Mutating a minibinder against a MarR family regulator

A phenylalanine on one of the target's helices is the most distinctive residue of this site, an aromatic ring on a surface that also carries leucines and several arginines. The target is a DNA-binding transcriptional regulator of the MarR family, and the binder is a 69-residue miniprotein with two helices.

Target sequence: MSRERQELLSRSALGVFRLNGQFLAVAEELARPAGLTAAWWQVLGAVLGEPLPVSGIAREMGITRQSVQRIADLLVDKGLAEYRPNPAHRRAKLLAPTQEGRAAIARIHPGHAAFADRLAAAYGEAELAEAVQALERLSKLLDALELPPPSAAPPPIPSPPPPPVTEP

Starting binder: STEEMIEEAFELMEEKLERFERLIEEMEENGADEDEIEVEYEAMENQIKQFFVLLGFLLYLLEEEEEEQ

Backbone model:
């Protein structure tokens, strides 16, 4: 019983790892004609609806603020985005797309729409929606759960690199 | 089986590395600078971290299966 639940957790982690790679490959192909990488597209896309501070983009993308800051600076350097004052926070600036940044994203739209159509045709729209709902429910559950304390159990498992301040 | 999942995890990581290598080659041919390349190296580094986390889950599960014997 406990091992069956551990297996489900492991299978979900493997499935997410596979899907992440699959979606990144698709994003690279869709972004290439627009002259963007998948990473640049993700950051620009995050601010299309409204400008966001780097910390907000990082939270939405699930990566570090340092990585988002680097991408944002590159986008600003290339004229695809700009920093704006944040009326809610005097020190944190907002990243917003420029007219050229919006045009770059618009060049992705035909390919994105065509791929979405192919995906829905291959699986059925209802089945695709069901898969999306399952992913969203799992994500919400994980957000709500209290993380377990560090385990003292099995032999060392490779872990993410420590934060920059783990060395005193 | 757990062994099959471990094999798949390694195959997926290899595929990600091959795509990364091709992406870097394309970027270099198109004149990408060091900062642009660094973004992609950071992204691949994050994929490698995720791979090791996944391996940790799978190795733990494998140990549990061996203890049932």
């Amino acid at each position: 019983m406990s091992r069956e639940r551990q297996e489900l957790l492991s299978r979900s982690a493997l499935g997410v790892f596979r899907l992440n790679g699959q979606f990144l490959a698709v994003a690279e192909e869709l972004a290439r004609p627009a002259g963007l990488t998948a990473a640049w597209w993700q950051v620009l896309g995050a601010v299309l609806g409204e400008p966001l501070p780097v910390s907000g983009i990082a939270r939405e993308m699930g990566i570090t603020r340092q990585s988002v800051q680097r991408i944002a600076d590159l986008l600003v350097d290339k004229g695809l985005a700009e920093y704006r004052p944040n009326p809610a926070h005097r020190r944190a600036k907002l990243l917003a797309p420029t007219q050229e940044g919006r045009a770059a994203i618009a060049r992705i739209h035909p390919g994105h729409a065509a791929f979405a159509d192919r995906l829905a045709a291959a699986y059925g729209e209802a089945e695709l929606a069901e898969a999306v709902q399952a992913l969203e429910r799992l994500s919400k559950l994980l957000d709500a759960l209290e993380l377990p304390p560090p385990s003292a159990a099995p032999p060392p498992i490779p872990s993410p690199p420590p934060p920059p301040v783990t060395e005193p | 089986s757990t062994e099959e999942m471990i094999e798949e995890a390694f195959e997926l990581m290899e595929e990600k590395l091959e795509r990364f290598e091709r992406l870097i080659e394309e970027m270099e041919e198109n004149g990408a600078d060091e900062d642009e390349i660094e973004v992609e190296y950071e992204a691949m580094e994050n994929q490698i971290k995720q791979f090791f986390v996944l391996l940790g889950f799978l190795l733990y599960l494998l140990e549990e299966e061996e203890e049932e014997q």

All structures here are computed rather than measured, so read every effect on binding as a prediction. Each mutant is made from, and compared with, the best design so far, called the baseline. Mutations are always in the binder.

Mutant 1. K16Q ranks better and becomes the baseline. In the binder's first helix, K16 lies against target F17 and hydrogen-bonds to its backbone. Q16 rests on target G21 instead, and binder F20 picks up target L24. A shorter, neutral side chain may fit more easily over the glycine, making up for the lost hydrogen bond.

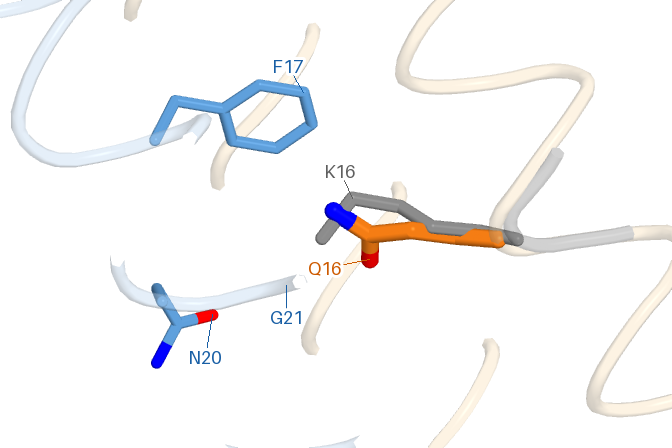
K16Q near target F17, N20 and G21, with the old side chain in gray, the new one in orange and target residues in blue. These views use one predicted model apiece and draw its polar contacts as dashes; the text follows the consensus of the predictions, so the two can differ.

Mutant 2. E36R ranks far worse. Early in the second helix, E36 touches target W40 and L74 and forms a salt bridge with K78. Arginine keeps W40 but brings a positive charge close to that lysine. Trading attraction for repulsion is the likely cost.

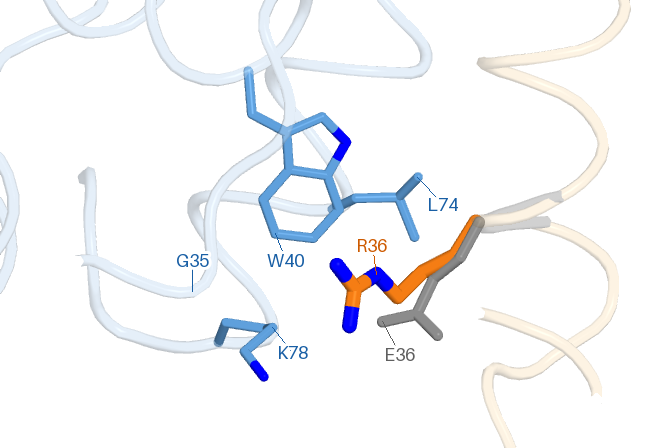
E36R with target W40, L74 and K78.

Mutant 3. Together, E8F and Y60W rank worse. Binder F8 still touches target L14 and lies along R18, but cannot form the glutamate's salt bridge to that arginine. Position 60 has no stable contact before or after, so the lost charge pair is the more visible suspect.

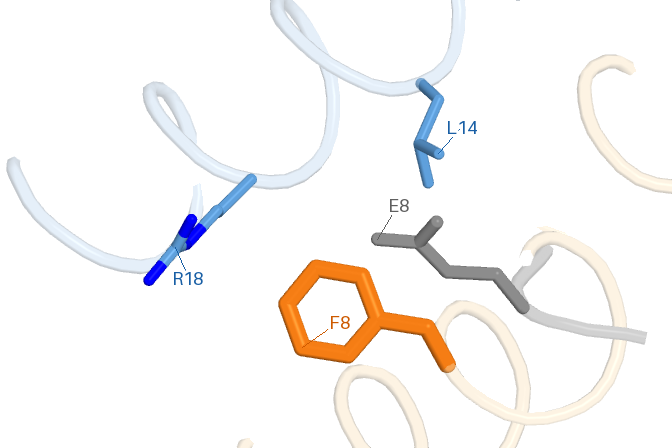
E8F with target L14 and R18.

Mutant 4. With L12F, L55V and Y60F, the design ranks far worse. The ring at 12 keeps the leucine's contacts with target F17 and R18 and extends to G21 and Q22, while binder Q16 loses G21 and Q47 loses its hydrogen bond to N20. V55 no longer reaches P158 in the target's proline-rich tail, and position 60 stays unengaged. The larger ring may displace useful neighbors, although it is not tested alone.

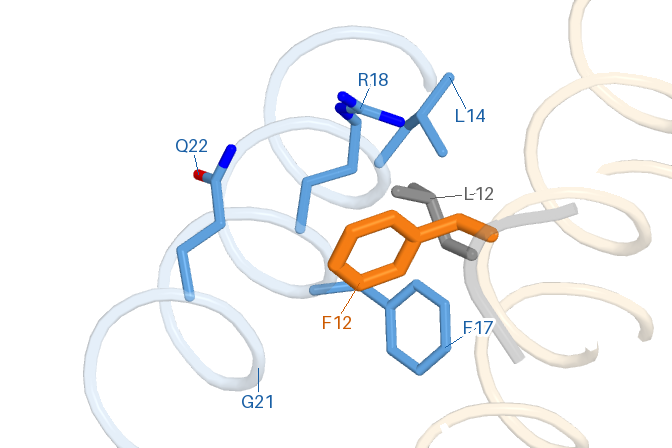
L12F with target F17, R18, G21 and Q22.

Mutant 5. The combination E18I, L23E and Q50F also ranks far worse. Binder I18 gives up a marginal tail contact, and F50 adds target V16 to the existing contact with F17. E23 gains a salt bridge to target R32 but sits near the like charge of target E28. That repulsion, or the loss of a leucine that may brace the binder's helices, could outweigh the gains.

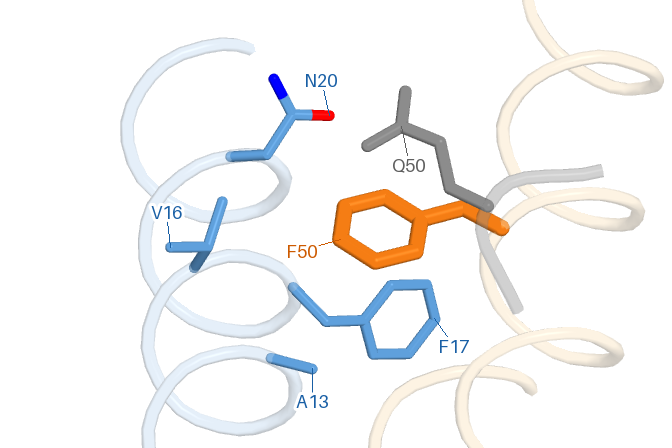
Q50F with target A13, V16, F17 and N20.

Mutant 6. E8Q with L54F ranks far worse, and the complex cannot be modeled reliably. In the baseline, E8 pairs with target R18, and L54 nestles against target A13, L14 and F17. Removing the charge and crowding this hydrophobic patch are both plausible causes.

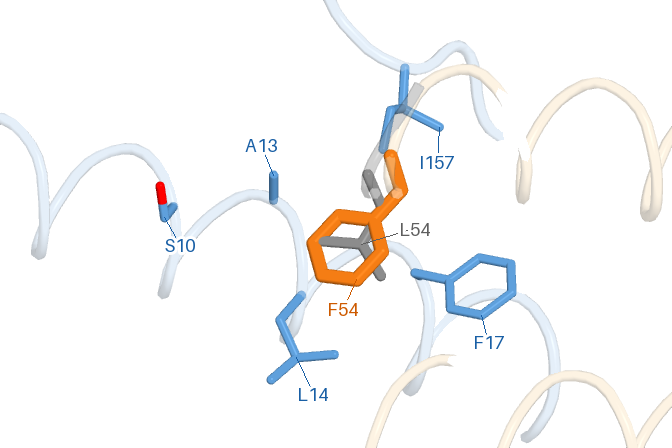
L54F with target A13, L14 and F17.

Mutant 7. Pairing E42S with F51I gives a design that ranks far worse, with no dependable binding geometry. E42 normally hydrogen-bonds to target S67 and forms a salt bridge with R70, while F51 lies against target F17. Serine lacks the charge and isoleucine the flat ring, so either could be responsible.

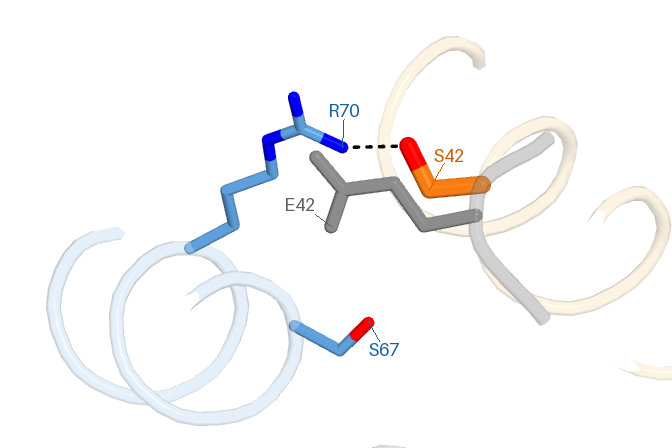
E42S with target S67 and R70.

Mutant 8. N46G, Q47N and F51M rank far worse as a set, leaving the binder's placement uncertain. Baseline N46 only grazes target I63, but glycine tends to weaken a helix. Asparagine may be too short to keep Q47's hydrogen bond to target N20, and methionine removes the ring that meets F17.

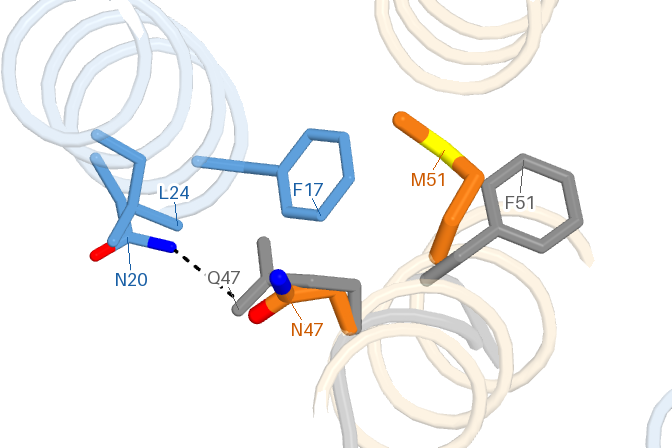
Q47N and F51M with target F17, N20 and L24.

Mutant 9. L12A plus F51T ranks far worse, again without a trustworthy model of the complex. Binder L12 and F51 reach target F17 from different helices, and L12 also touches R18. Shrinking both probably removes much of the hydrophobic cover around that ring.

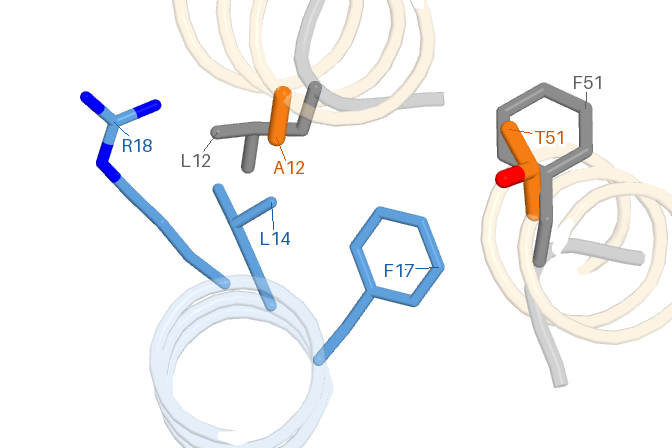
L12A and F51T with target L14, F17 and R18.

Mutant 10. The design carrying L54F, L55V and Y60R ranks far worse and finds no convincing position on the target. Baseline L55 touches target P158, and Y60 has no lasting partner. L54F recurs from mutant 6 with different companions, which adds to the suspicion that a ring fits poorly beside target A13, L14 and F17.

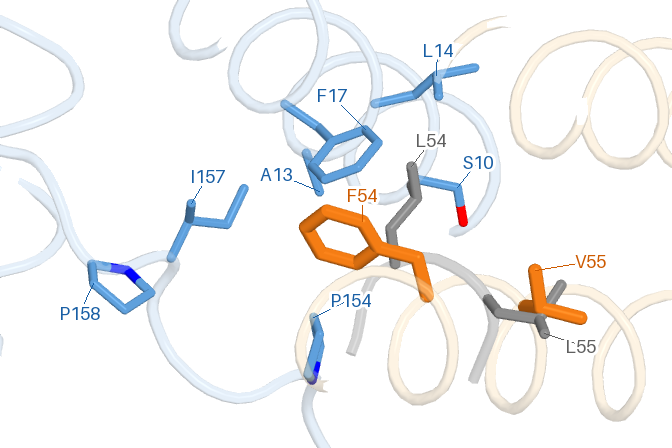
L54F and L55V with target A13, L14, F17 and P158.

Mutant 11. E36V with E65D ranks worse. Binder D65 preserves the salt bridge to target R3, whereas V36 keeps W40 but loses L74 and the bridge to K78. The drop is smaller than with E36R, as might be expected if attraction is removed without adding repulsion.

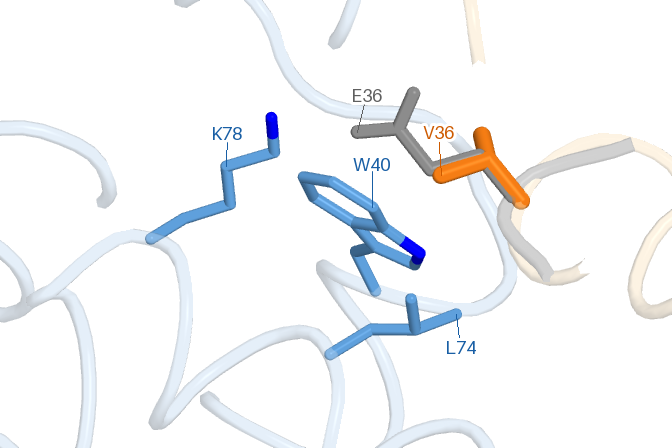
E36V with target W40, L74 and K78.

Mutant 12. D35A, N46D and E68D rank about the same, and the baseline stays. Alanine gives up position 35's salt bridge to target R70, but binder E38 forms one, perhaps compensating. D46 merely brushes target S67, and D68 still pairs with target R3.

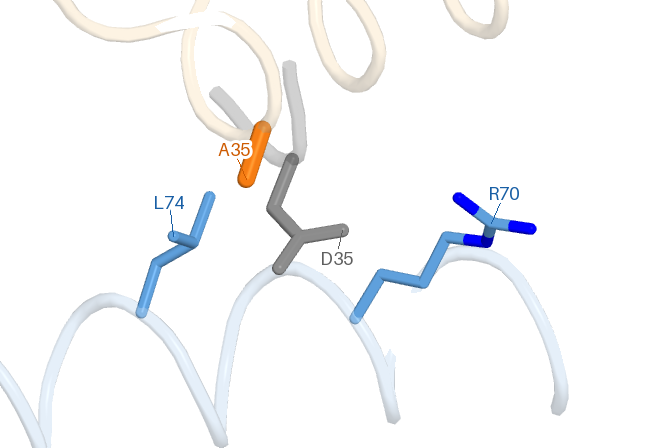
D35A with target R70 and L74.

Mutant 13. With E36P, F51Y and L58M, the design ranks far worse, and its binding mode is unresolved. Proline removes the acid facing target K78 and may distort the helix. Tyrosine adds a hydroxyl to the ring that meets target F17, while the replaced L58 hardly reaches target S10. These effects cannot be separated.

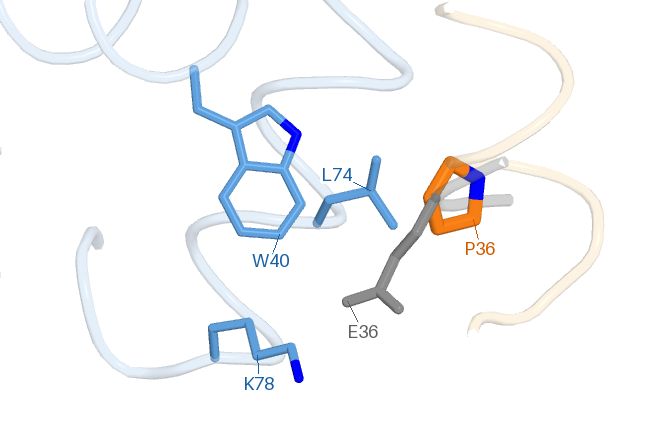
E36P with target W40, L74 and K78.

Mutant 14. F52K and L55M rank better, and both enter the baseline. Binder F52 lies against I157, P158 and P160 of the target's tail, of which K52 keeps only I157. M55 touches P158 as the leucine does. The contacts do not explain the gain, though lysine may suit a partly exposed position on this acidic binder.

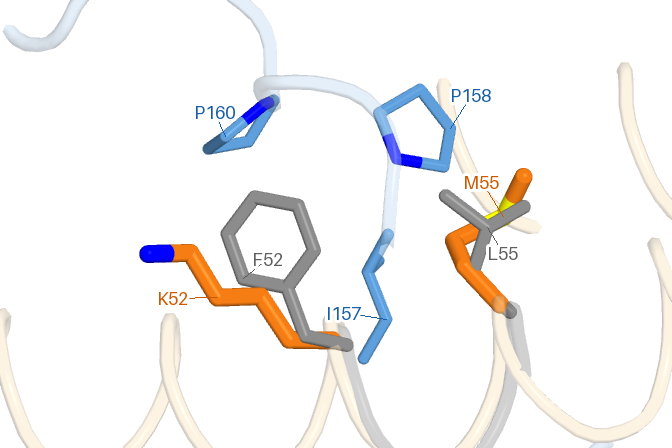
F52K and L55M with target I157, P158 and P160.

Mutant 15. The trio E28R, E42D and L61H ranks better and is carried forward. H61 keeps the leucine's contacts with target Q6 and E7 and adds a hydrogen bond to S10, which binder M5 and L58 now touch too. D42 retains the salt bridge to target R70 but loses S67, and binder position 28 stays off the interface. Histidine's polar ring plausibly suits this polar patch, but the credit belongs to the set.

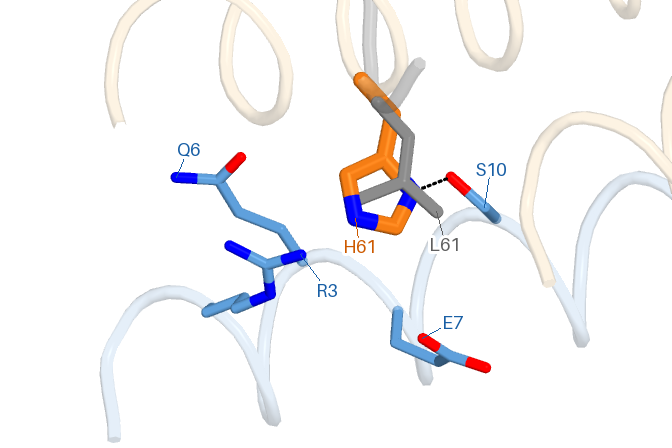
L61H with target Q6, E7 and S10.

Mutant 16. On its own, L54Y ranks far worse. Tyrosine touches target A13 and F17 but loses L14, while binder Q50 slips off F17 and L58 off S10. As suspected with L54F, a ring seems too bulky here and may push the helix out of place.

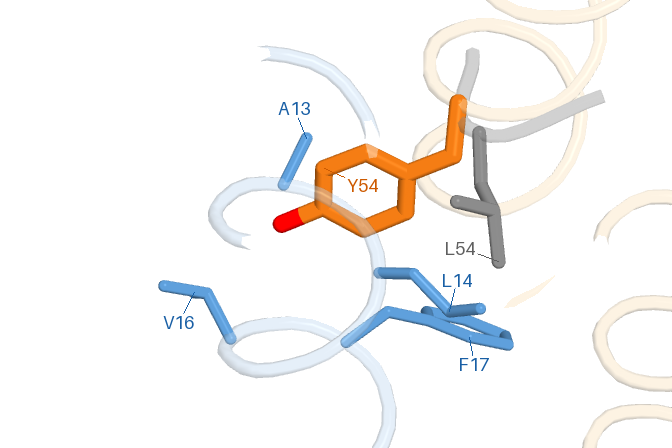
L54Y with target A13, L14 and F17.

Mutant 17. Q47F ranks worse. The glutamine hydrogen-bonds to target N20 and touches L24, and phenylalanine trades both for contact with F17. Binder Q50 takes over the bond to N20, but Q16 loses G21. A polar amide appears to serve this position better than another ring.

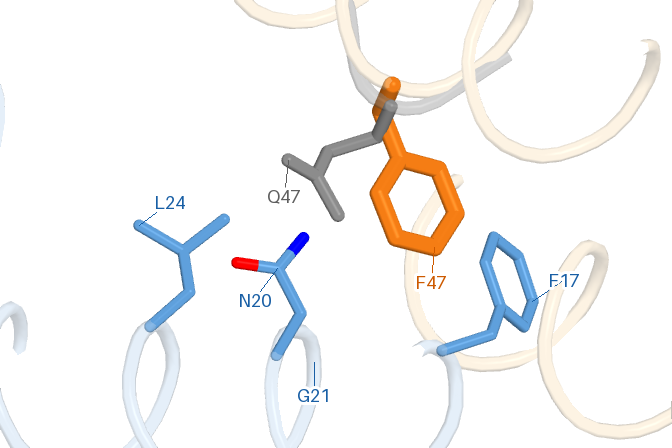
Q47F with target F17, N20 and L24.

Mutant 18. E68D ranks about the same and is not kept. Either acid forms a salt bridge with target R3, suggesting that side-chain length matters little at this end of the binder.

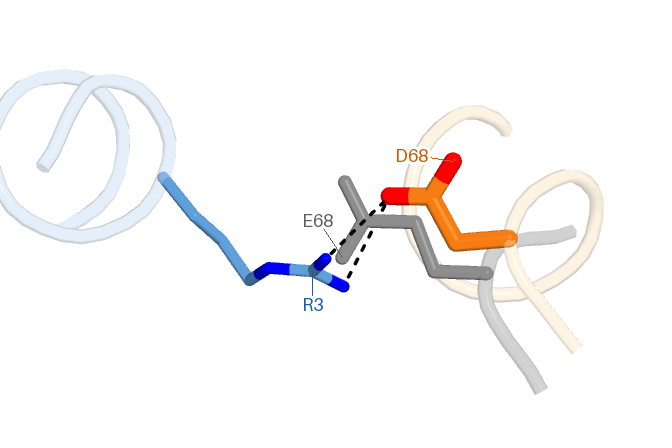
E68D with target R3.

Mutant 19. Combined, E8Y, K49M and L58K rank far worse and yield no credible model of the complex. Tyrosine removes the acid paired with target R18, and lysine puts a charge where L58 rests on target S10. Baseline K49 has no persistent target contact. The changes at 8 and 58 are the likelier causes, though neither is isolated.

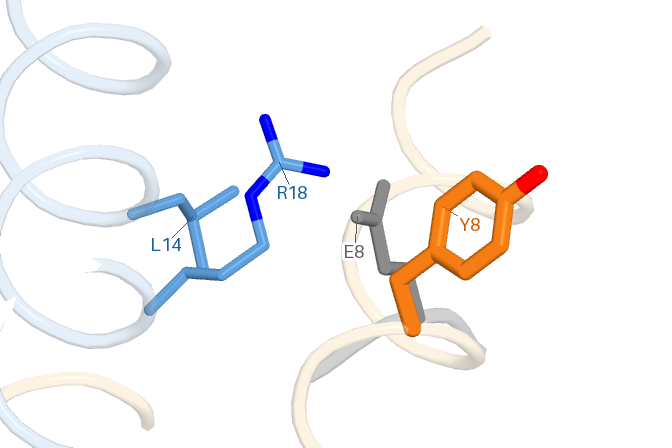
E8Y with target L14 and R18.

The best design overall is mutant 15, which carries K16Q, E28R, E42D, F52K, L55M and L61H. It ranks far better than the start, and its interface is predicted with confidence.

Final binder: STEEMIEEAFELMEEQLERFERLIEEMRENGADEDEIEVEYDAMENQIKQFKVLMGFLLYHLEEEEEEQ

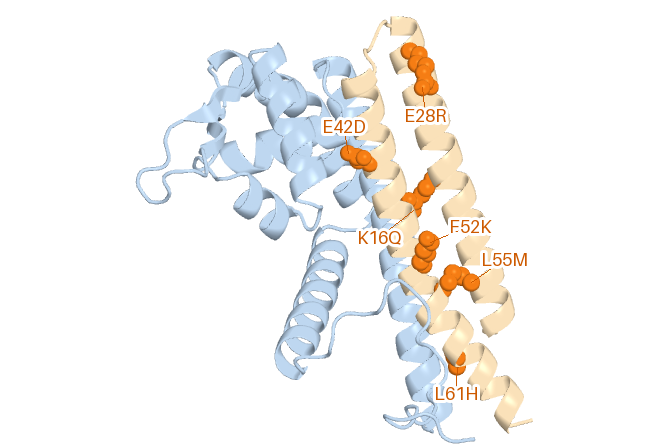
The whole final complex, with the target in pale blue, the binder in pale orange and side chains that differ from the start as orange spheres.

For this target, the predictions favor closely fitted hydrophobic cover around its A13, L14 and F17, supplied by binder L12, F51 and L54. The evidence is clearest for leucine rather than a ring at 54. Every mutant altering 12 or 51 ranks far worse, but always alongside other changes. Beside this patch, the models prefer glutamine at 16, over target G21, and at 47, bonded to target N20. Histidine at 61 is a plausible partner for target S10.

Further out, the predictions favor acids facing the target's basic residues: binder 36 with K78 most clearly, then 8 with R18, 42 with R70 and 68 with R3, where either acid serves. They argue against a positive charge near target K78, against giving up the acid at 8, and against adding aromatic bulk around target F17 merely to gain contact.